# Fitting a nanobody to a mixed polar and nonpolar site

A surface that mixes exposed hydrophobic side chains with charged ones poses a chemical problem: a binder must cover the nonpolar groups without leaving the neighboring charges short of water or partners. The site considered here, on a lactoylglutathione lyase-like lyase from Gammaproteobacteria, was of this kind. All structures and binding outcomes below were predicted by computation, and none came from an experiment.

Target sequence: MLEKFDLTHVHHVNLLVRDLESAKRAYRAKFNIDFIDESLPSRGVLTSRFRVGESWLVLVQPISEGEPMRQLRERGEGLFLLSLGVAQAEDAVPVSFHDDSHTAGELWEVRDGISGWRIVDFEVAGEPKGQLQLAFPQTD

Starting nanobody (VHH): QVQLQESGGGLVQPGGSLRLSCAASGDTFSLTIEGWYRQSPGKQRELVATIVRSGTTHHVYSVKGRFTISRENAKNAWYLQMNSLKPEDTGVYYCHAIDDDLDFSWGQGTQVTVSS

Structure prediction before any mutation:
Amino acid sequence: MLEKFDLTHVHHVNLLVRDLESAKRAYRAKFNIDFIDESLPSRGVLTSRFRVGESWLVLVQPISEGEPMRQLRERGEGLFLLSLGVAQAEDAVPVSFHDDSHTAGELWEVRDGISGWRIVDFEVAGEPKGQLQLAFPQTD
Amino acid sequence: QVQLQESGGGLVQPGGSLRLSCAASGDTFSLTIEGWYRQSPGKQRELVATIVRSGTTHHVYSVKGRFTISRENAKNAWYLQMNSLKPEDTGVYYCHAIDDDLDFSWGQGTQVTVSS
């Protein structure tokens, strides 16, 4: 039985922006960047991402009401989500997570992120809710 | 402080077309995102299409290729051209806008019914 997840890398970091095209221009003014755009209107966001080593930075423009828009309204532009890669597949729930609210009485909700990334939220004591995520290995 | 008014709804046969219009009045210079939502009976209101400050348009998958949002800045208006309508498109359509302060404005809604 799996006891704990093995962290592998910072998978991605999300940054809220008010205007995606302006943010892309600002980044390109300073860095050589190959952006990958993804429009997810049904999820209320437009995104543009780029790789930094083995990690992604994801620019996120909210375009409808939802959690990203609420955070933009409350906190402004900036970093708002950290996703950590794990070595294990999404179908294993470690013993260390069995008493977590996500596994002990609430849905363990692995879901699709952008680009088909498979993700789930998690919490640690002393950290704000909704800012931490696991990303599972992609299957071929 | 922005008022939105829809028009153009109605009854149409499957495969038909409608063009919805939204007219904005008041402090329209602050608007940054315009769009359309719809609500079917017993369901939550859902995004249909948006147009952002740059003029780039975005449509949800279920309407992509059939619906087209457009904007006419000189008239403070935006439109939803709805082609190849299906019974599943039946609902109340709301125009919608977001301002520089990220405040939402809504129209009163216009009924679209796709039925034989």
């Amino acid at each position: 039985m799996l006891e704990k997840f093995d962290l592998t890398h910072v998978h991605h970091v999300n940054l809220l922006v008010r205007d995606l095209e302006s943010a892309k221009r600002a980044y390109r003014a300073k860095f050589n960047i190959d952006f990958i755009d993804e429009s997810l209107p049904s999820r209320g966001v437009l995104t543009s991402r780029f790789r930094v080593g083995e990690s992604w930075l994801v620019l996120v423009q909210p375009i409808s009401e939802g959690e990203p828009m609420r955070q933009l309204r409350e906190r402004g532009e900036g970093l708002f989500l950290l996703s950590l890669g794990v070595a294990q597949a999404e179908d294993a729930v470690p013993v260390s997570f069995h008493d977590d609210s996500h596994t002990a009485g609430e849905l363990w909700e692995v879901r699709d992120g952008i680009s088909g990334w498979r993700i789930v939220d998690f919490e640690v004591a002393g950290e704000p809710k909704g800012q931490l995520q696991l990303a599972f290995p992609q299957t071929d | 402080q922005v008022q939105l008014q829809e028009s153009g709804g109605g009854l149409v046969q499957p495969g038909g077309s409608l063009r919805l219009s939204c007219a904005a009045s008041g402090d329209t210079f602050s608007l940054t995102i315009e769009g359309w939502y719809r609500q079917s009976p017993g369901k939550q209101r859902e995004l249909v299409a948006t147009i952002v400050r740059s003029g780039t348009t975005h449509h949800v998958y279920s309407v992509k290729g059939r619906f087209t949002i457009s904007r006419e800045n000189a008239k403070n208006a935006w439109y939803l051209q709805m082609n190849s309508l299906k019974p599943e498109d039946t609902g109340v359509y709301y125009c919608h806008a977001i301002d520089d302060d990220l405040d939402f404005s809504w129209g009163q809604g216009t009924q679209v019914t796709v039925s034989s």

Residues are numbered sequentially along each chain, without an antibody numbering scheme. In the starting model, the binder's CDR3 loop lay against the target's Arg18, Ser64, Glu65, Met69, Leu72 and Arg73. CDR2 and the framework covered the region around the target's Pro41, while Ile33 of CDR1 met the target's Ile63. Each design was made from, and compared with, the best one so far, called the parent.

## CDR3 beside the target's Arg18

With leucine 102 to proline in CDR3, predicted binding came out far weaker than for the parent. The leucine had rested against the target's Arg18, Met69, Leu72 and Arg73 and made a backbone hydrogen bond to Arg73. The proline design could not be placed reliably on the target. Proline restricts the backbone, lacks an amide hydrogen and has less reach than leucine, so it may have disturbed both loop shape and packing. The edit was dropped.

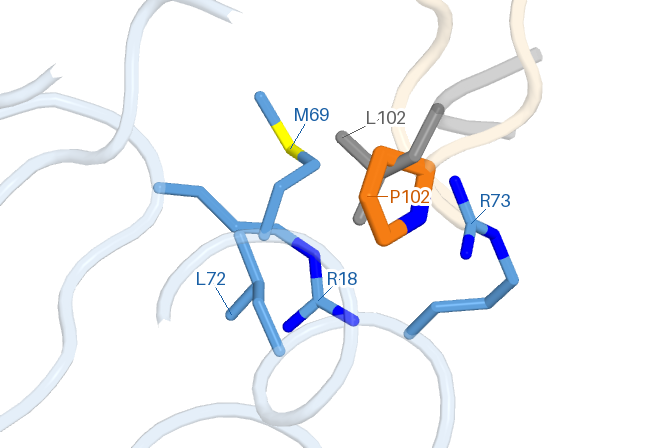
Leucine 102 to proline near the target's Arg18, Met69, Leu72 and Arg73, with the old side chain in gray, the new one in orange and target residues in blue. Only one of the repeated predictions is pictured each time, with dashes for its possible hydrogen bonds; the text goes by what most predictions agree on, which may be fewer bonds.

Calculations indicated that threonine 56 to serine in CDR2, together with aspartate 100 to glutamate in CDR3, strongly favored complex formation. Neither residue at position 56 touched the target consistently, and Glu100 made the same backbone hydrogen bond to the target's Arg18 as Asp100 had. The contacts therefore did not explain the gain, and neither edit could be credited alone. Both were carried forward in the new parent.

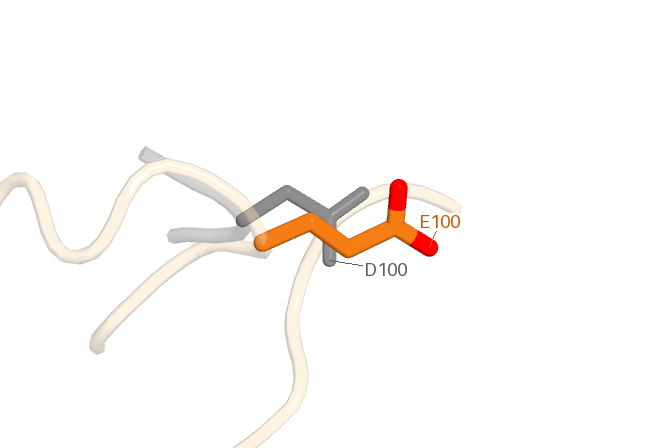
Aspartate 100 to glutamate, with no target residue near enough to be drawn.

## CDR2 and the patch around the target's Pro41

The predicted outcome of phenylalanine 29 to serine in CDR1, with histidine 58 to tyrosine in CDR2, was a large loss of binding. Position 29 had no lasting contact with the target in either form. His58 had hydrogen-bonded to the target's Ser39 and lain against Pro41 and Leu46. Tyrosine touched the target's Ser39, Pro41 and Ile63 but made no hydrogen bond, and the binder's Leu47 and Val60 lost contact with Pro41. The larger ring may have fitted poorly, although removing Phe29 could also have unsettled CDR1. The parent was kept.

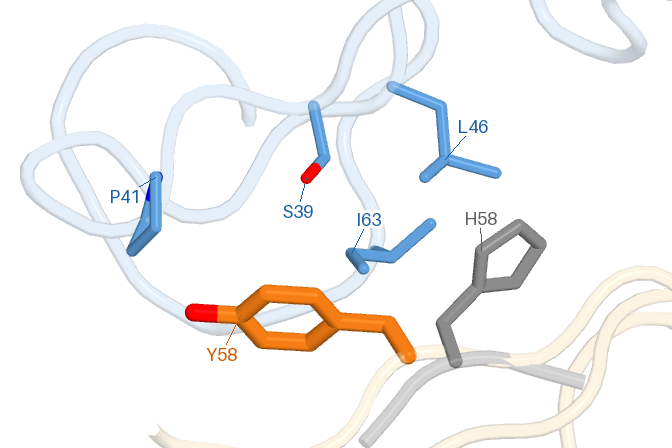
Histidine 58 to tyrosine beside the target's Ser39, Pro41, Leu46 and Ile63.

Histidine 58 to phenylalanine, made alone, was predicted to be detrimental to binding. The new ring reached the target's Ser39, Pro41, Leu46 and Ile63, but the hydrogen bond vanished again, as did the contacts of the binder's Leu47 and Val60 with Pro41. Touching more residues apparently did not make up for losing a compact, polar ring that left room for its neighbors. His58 stayed.

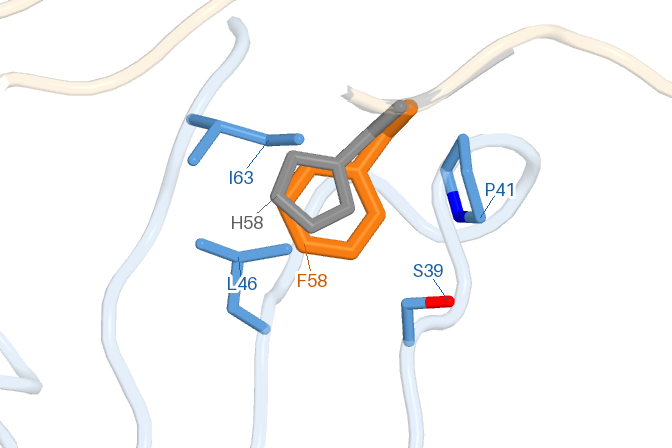
Histidine 58 to phenylalanine among the target's Ser39, Pro41, Leu46 and Ile63.

## The nonpolar surface at the target's Ile63 and Met69

After isoleucine 33 to leucine in CDR1 and glutamate 100 to leucine in CDR3, modelled binding was reduced. Leu33 still met the target's Ile63, Leu100 kept the backbone hydrogen bond to the target's Arg18, and the binder's Leu47 gained a contact with Ile63. These contacts offered no clear reason for the loss. Altered branching at position 33 or the removal of a negative charge near an arginine might have contributed. Neither edit was kept.

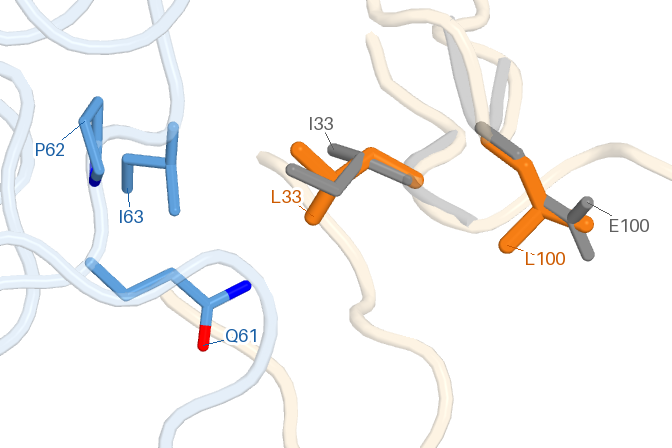
Isoleucine 33 to leucine and glutamate 100 to leucine, with the target's Gln61, Pro62 and Ile63.

With isoleucine 98 to glycine and glutamate 100 to threonine, both in CDR3, computed binding came out far weaker. In the parent, Ile98 had only grazed the target's Ile63 and Met69, while Glu100 made its backbone hydrogen bond to Arg18. The edited binder had no dependable position on the target. Glycine removes the side chain and loosens the backbone, which may have destabilized the loop, but its effect could not be separated from that of threonine. Both edits were discarded.

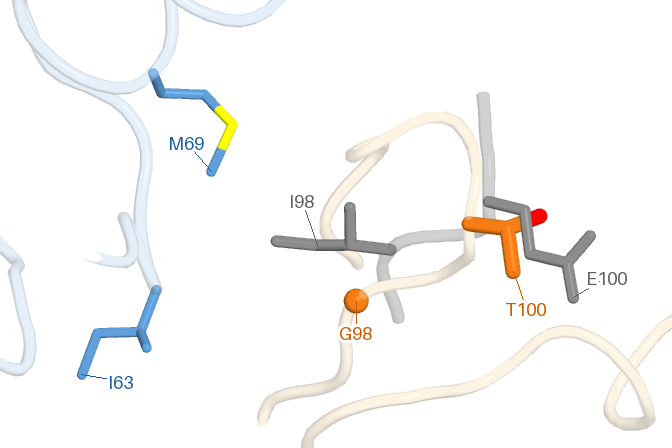
Isoleucine 98 to glycine and glutamate 100 to threonine, with the target's Ile63 and Met69.

Calculations indicated that isoleucine 98 to valine was roughly neutral toward complex formation. Valine, one carbon smaller, gave up the glancing contacts with the target's Ile63 and Met69, which suggested that they contributed little. The nonpolar, beta-branched shape shared by the two residues may have mattered more, perhaps as support for CDR3. With no clear gain, Ile98 remained.

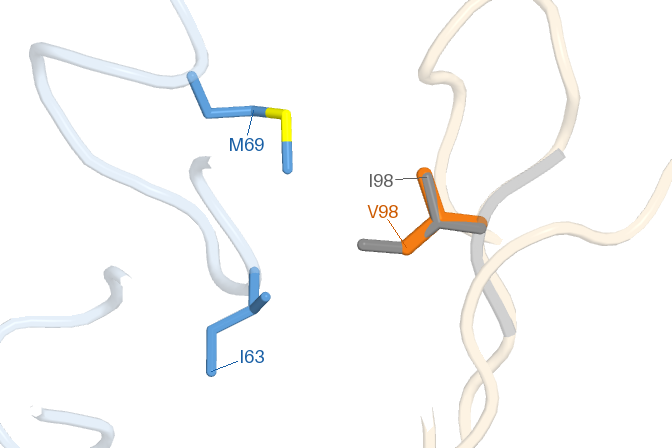
Isoleucine 98 to valine near the target's Ile63 and Met69.

## The target's acidic edge and the base of CDR3

The computed outcome of serine 54 to lysine in CDR2 was a large loss of binding. Serine had sat against the target's Glu21, whereas lysine lay against Asp19 without forming a salt bridge. The binder's His58 switched its hydrogen bond from the target's Ser39 to Glu21 and left Pro41, and the binder's Val52 replaced Thr50 against the target's Ile63. A positive charge can look attractive beside two acids, but this long side chain seemed to disrupt the arrangement of CDR2. Ser54 was retained.

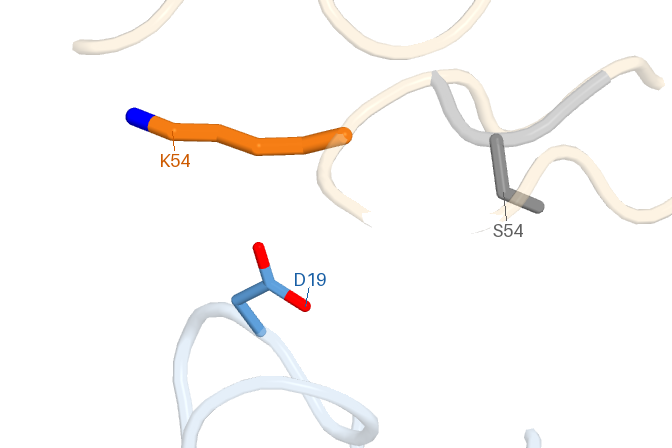
Serine 54 to lysine near the target's Asp19, with the old binder laid onto the new pose.

Isoleucine 33 to leucine, combined with isoleucine 98 to asparagine, was predicted to be highly detrimental. The parent's Ile33 had leaned on the target's Ile63, and Ile98 had brushed Ile63 and Met69. No trustworthy complex emerged for comparison. A polar amide may have been poorly suited to these nonpolar surroundings, though Leu33 could have shared the blame. The parent stood.

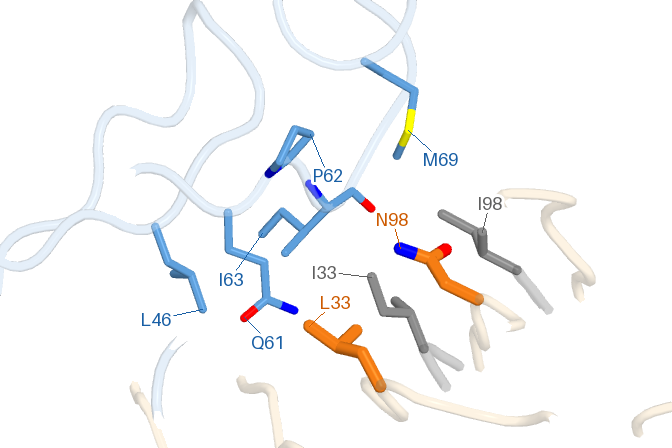
Isoleucine 33 to leucine and isoleucine 98 to asparagine, with the target's Leu46, Gln61, Pro62, Ile63 and Met69.

After valine 52 to tryptophan and arginine 53 to tyrosine in CDR2, expected binding was greatly reduced. Val52 had touched the target's Leu46, and Arg53 had just reached its Asp19. Tryptophan spread across the target's Asp19, Glu21, Leu46 and Gln61 and hydrogen-bonded to Gln61, while tyrosine made no consistent contact.

The whole binder also shifted. Its Ile33 and Thr50 left the target's Ile63, its Leu47 moved from Pro41 to Ile63, and its Tyr37 hydrogen-bonded to the Ile63 backbone. The bulky indole may have won local contacts at the expense of the wider fit, although it was not tested alone. Neither edit was adopted.

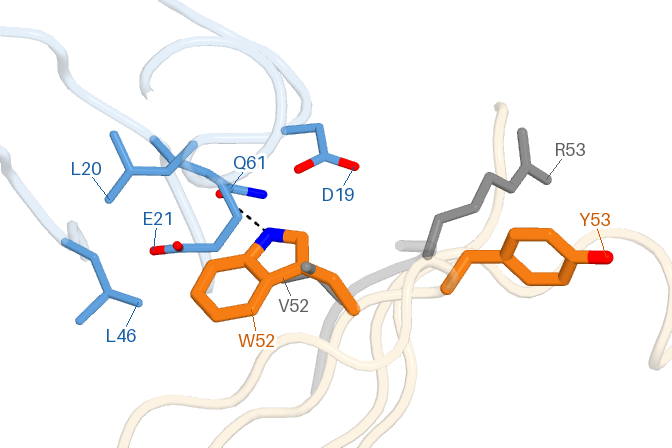
Valine 52 to tryptophan and arginine 53 to tyrosine near the target's Asp19, Leu20, Glu21, Leu46 and Gln61, with the old binder laid onto the new pose.

With isoleucine 98 to lysine, predicted binding came out far weaker than for the parent. Where isoleucine had lightly touched the target's Ile63 and Met69, lysine left the binder's placement uncertain. Since valine had been tolerated, losing those light contacts was an unlikely cause. More plausibly, the position could not accommodate a long, charged side chain. Ile98 was kept.

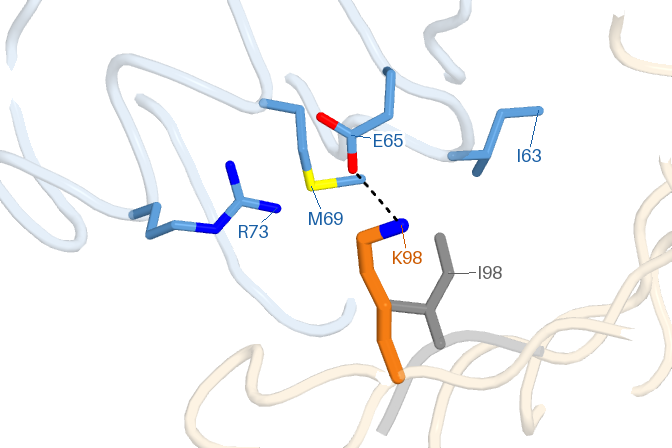
Isoleucine 98 to lysine, with the target's Ile63, Glu65, Met69 and Arg73.

## The target's Glu65 and Arg73

Calculations indicated that histidine 58 to tryptophan in CDR2, with phenylalanine 104 to arginine in CDR3, disfavored complex formation. Trp58 touched the target's Pro41 and Ile63 but, like the other replacements for histidine, lost the hydrogen bond to Ser39. The binder's Leu47 and Val60 again left Pro41.

Phe104 had covered the target's Ser64, Glu65 and Met69. Arginine formed a salt bridge with Glu65, to which the binder's His96 also gained a hydrogen bond, but it brought positive charge close to the target's Arg73. That repulsion, the disturbed Pro41 patch or both may have outweighed the new bonds. The parent was unchanged.

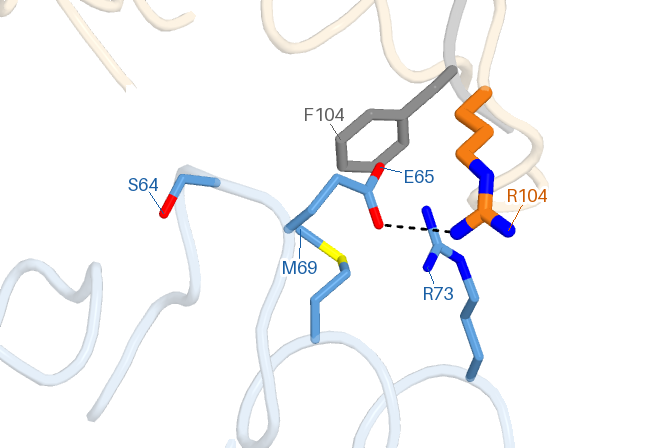
Phenylalanine 104 to arginine beside the target's Ser64, Glu65, Met69 and Arg73.

The predicted outcome of phenylalanine 104 to serine was a gain in binding. In place of the ring's packing against the target's Ser64, Glu65 and Met69, serine hydrogen-bonded to both Glu65 and Arg73. A small, neutral hydroxyl can donate and accept hydrogen bonds, which probably suited a position between opposite charges. The binder's Tyr37 also gained contact with Glu65, and its Val52 and His58 with the target's Ile63, suggesting a closer fit. This design became the parent.

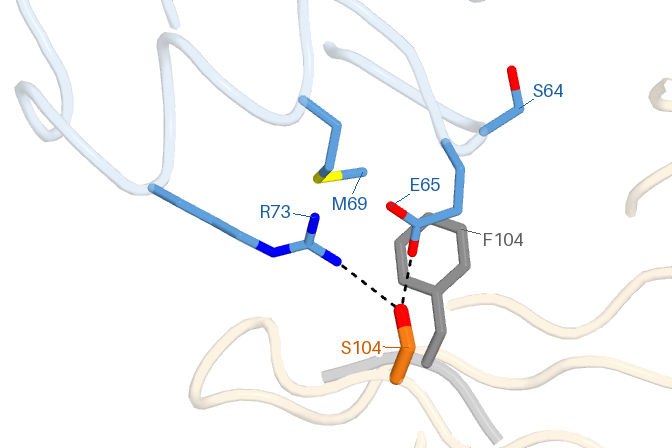
Phenylalanine 104 to serine beside the target's Ser64, Glu65, Met69 and Arg73.

Leucine 102 to isoleucine, paired with serine 104 to aspartate, was expected to be highly detrimental to binding. Isoleucine preserved leucine's contacts with the target's Arg18, Leu72 and Arg73 and added Met69. Aspartate, however, lost serine's hydrogen bonds and put a negative charge beside the target's Glu65. The binder's Tyr37 lost its packing against Glu65, its His96 lost a hydrogen bond there, and its His58 left the target's Ile63. Charge repulsion was a plausible cause, though the edits were not tested separately. Both were dropped.

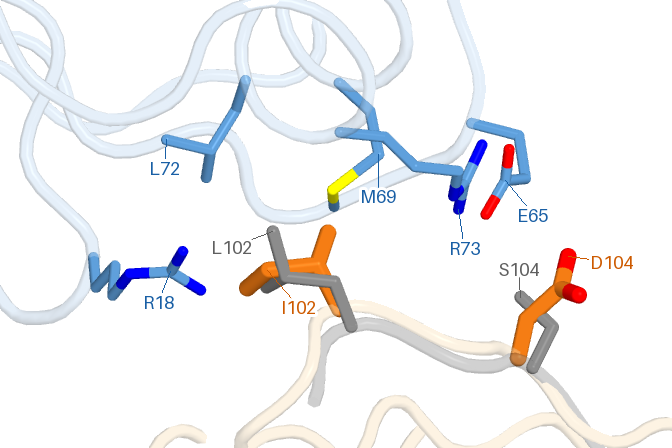
Leucine 102 to isoleucine and serine 104 to aspartate, with the target's Arg18, Glu65, Met69, Leu72 and Arg73.

After glutamate 100 to aspartate and serine 104 to leucine, modelled binding was reduced. Position 100 kept its backbone hydrogen bond to the target's Arg18. Leu104 rested against the target's Glu65 but could not replace serine's hydrogen bonds, and the contacts that the binder's Tyr37, Val52 and His58 had gained with serine disappeared. This fitted a preference for a small polar residue at 104, although shortening residue 100 may also have mattered. Neither edit was retained.

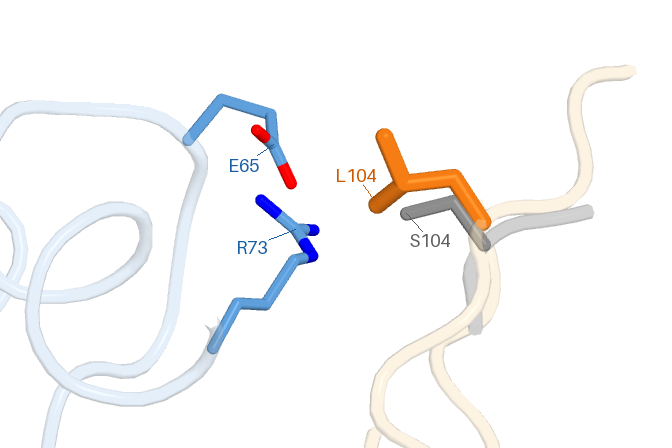
Serine 104 to leucine near the target's Glu65 and Arg73.

## The interface as a whole

The best design carried threonine 56 to serine, aspartate 100 to glutamate and phenylalanine 104 to serine. Its predicted binding was far better than that of the starting nanobody, and its interface was modelled with confidence.

Final sequence: QVQLQESGGGLVQPGGSLRLSCAASGDTFSLTIEGWYRQSPGKQRELVATIVRSGSTHHVYSVKGRFTISRENAKNAWYLQMNSLKPEDTGVYYCHAIDEDLDSSWGQGTQVTVSS

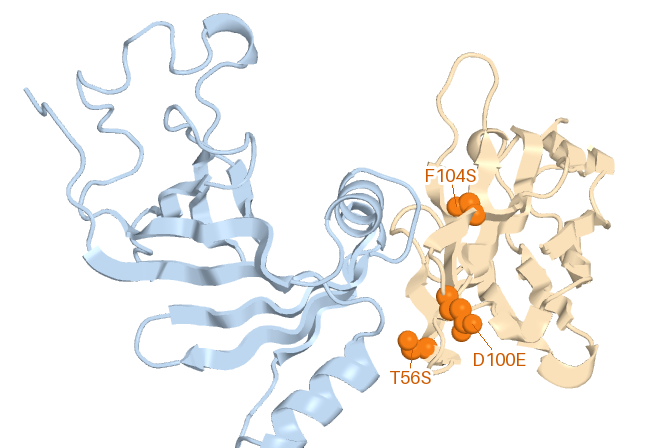
The final complex, with the target in pale blue, the binder in pale orange and the side chains that differ from the start as orange spheres.

The predictions favored a binder that covered the target's nonpolar residues with moderately sized side chains: Ile33, Thr50 and Val52 around the target's Ile63, and Leu47 and Val60 against its Pro41. Histidine was preferred at binder position 58, where it combined packing with a hydrogen bond to the target's Ser39.

In CDR3, they favored isoleucine or valine at 98 and leucine at 102, the latter lying against the target's Arg18, Leu72 and Arg73. Binder positions 100 and 102 made backbone hydrogen bonds to those arginines. Position 104 did best with a small, neutral hydroxyl bridging the target's Glu65 and Arg73, while the binder's Tyr37, His96 and Trp106 also engaged Glu65. The binder's Ser56 and Glu100 were favored as a pair, for reasons the contacts did not reveal.

The predictions argued against larger aromatic rings at binder position 58, lysine at 54 or 98, and proline at 102. On the less direct evidence of paired edits, they also discouraged great bulk at 52, glycine or asparagine at 98, and either charge at 104, where the target had a like charge close by in each case.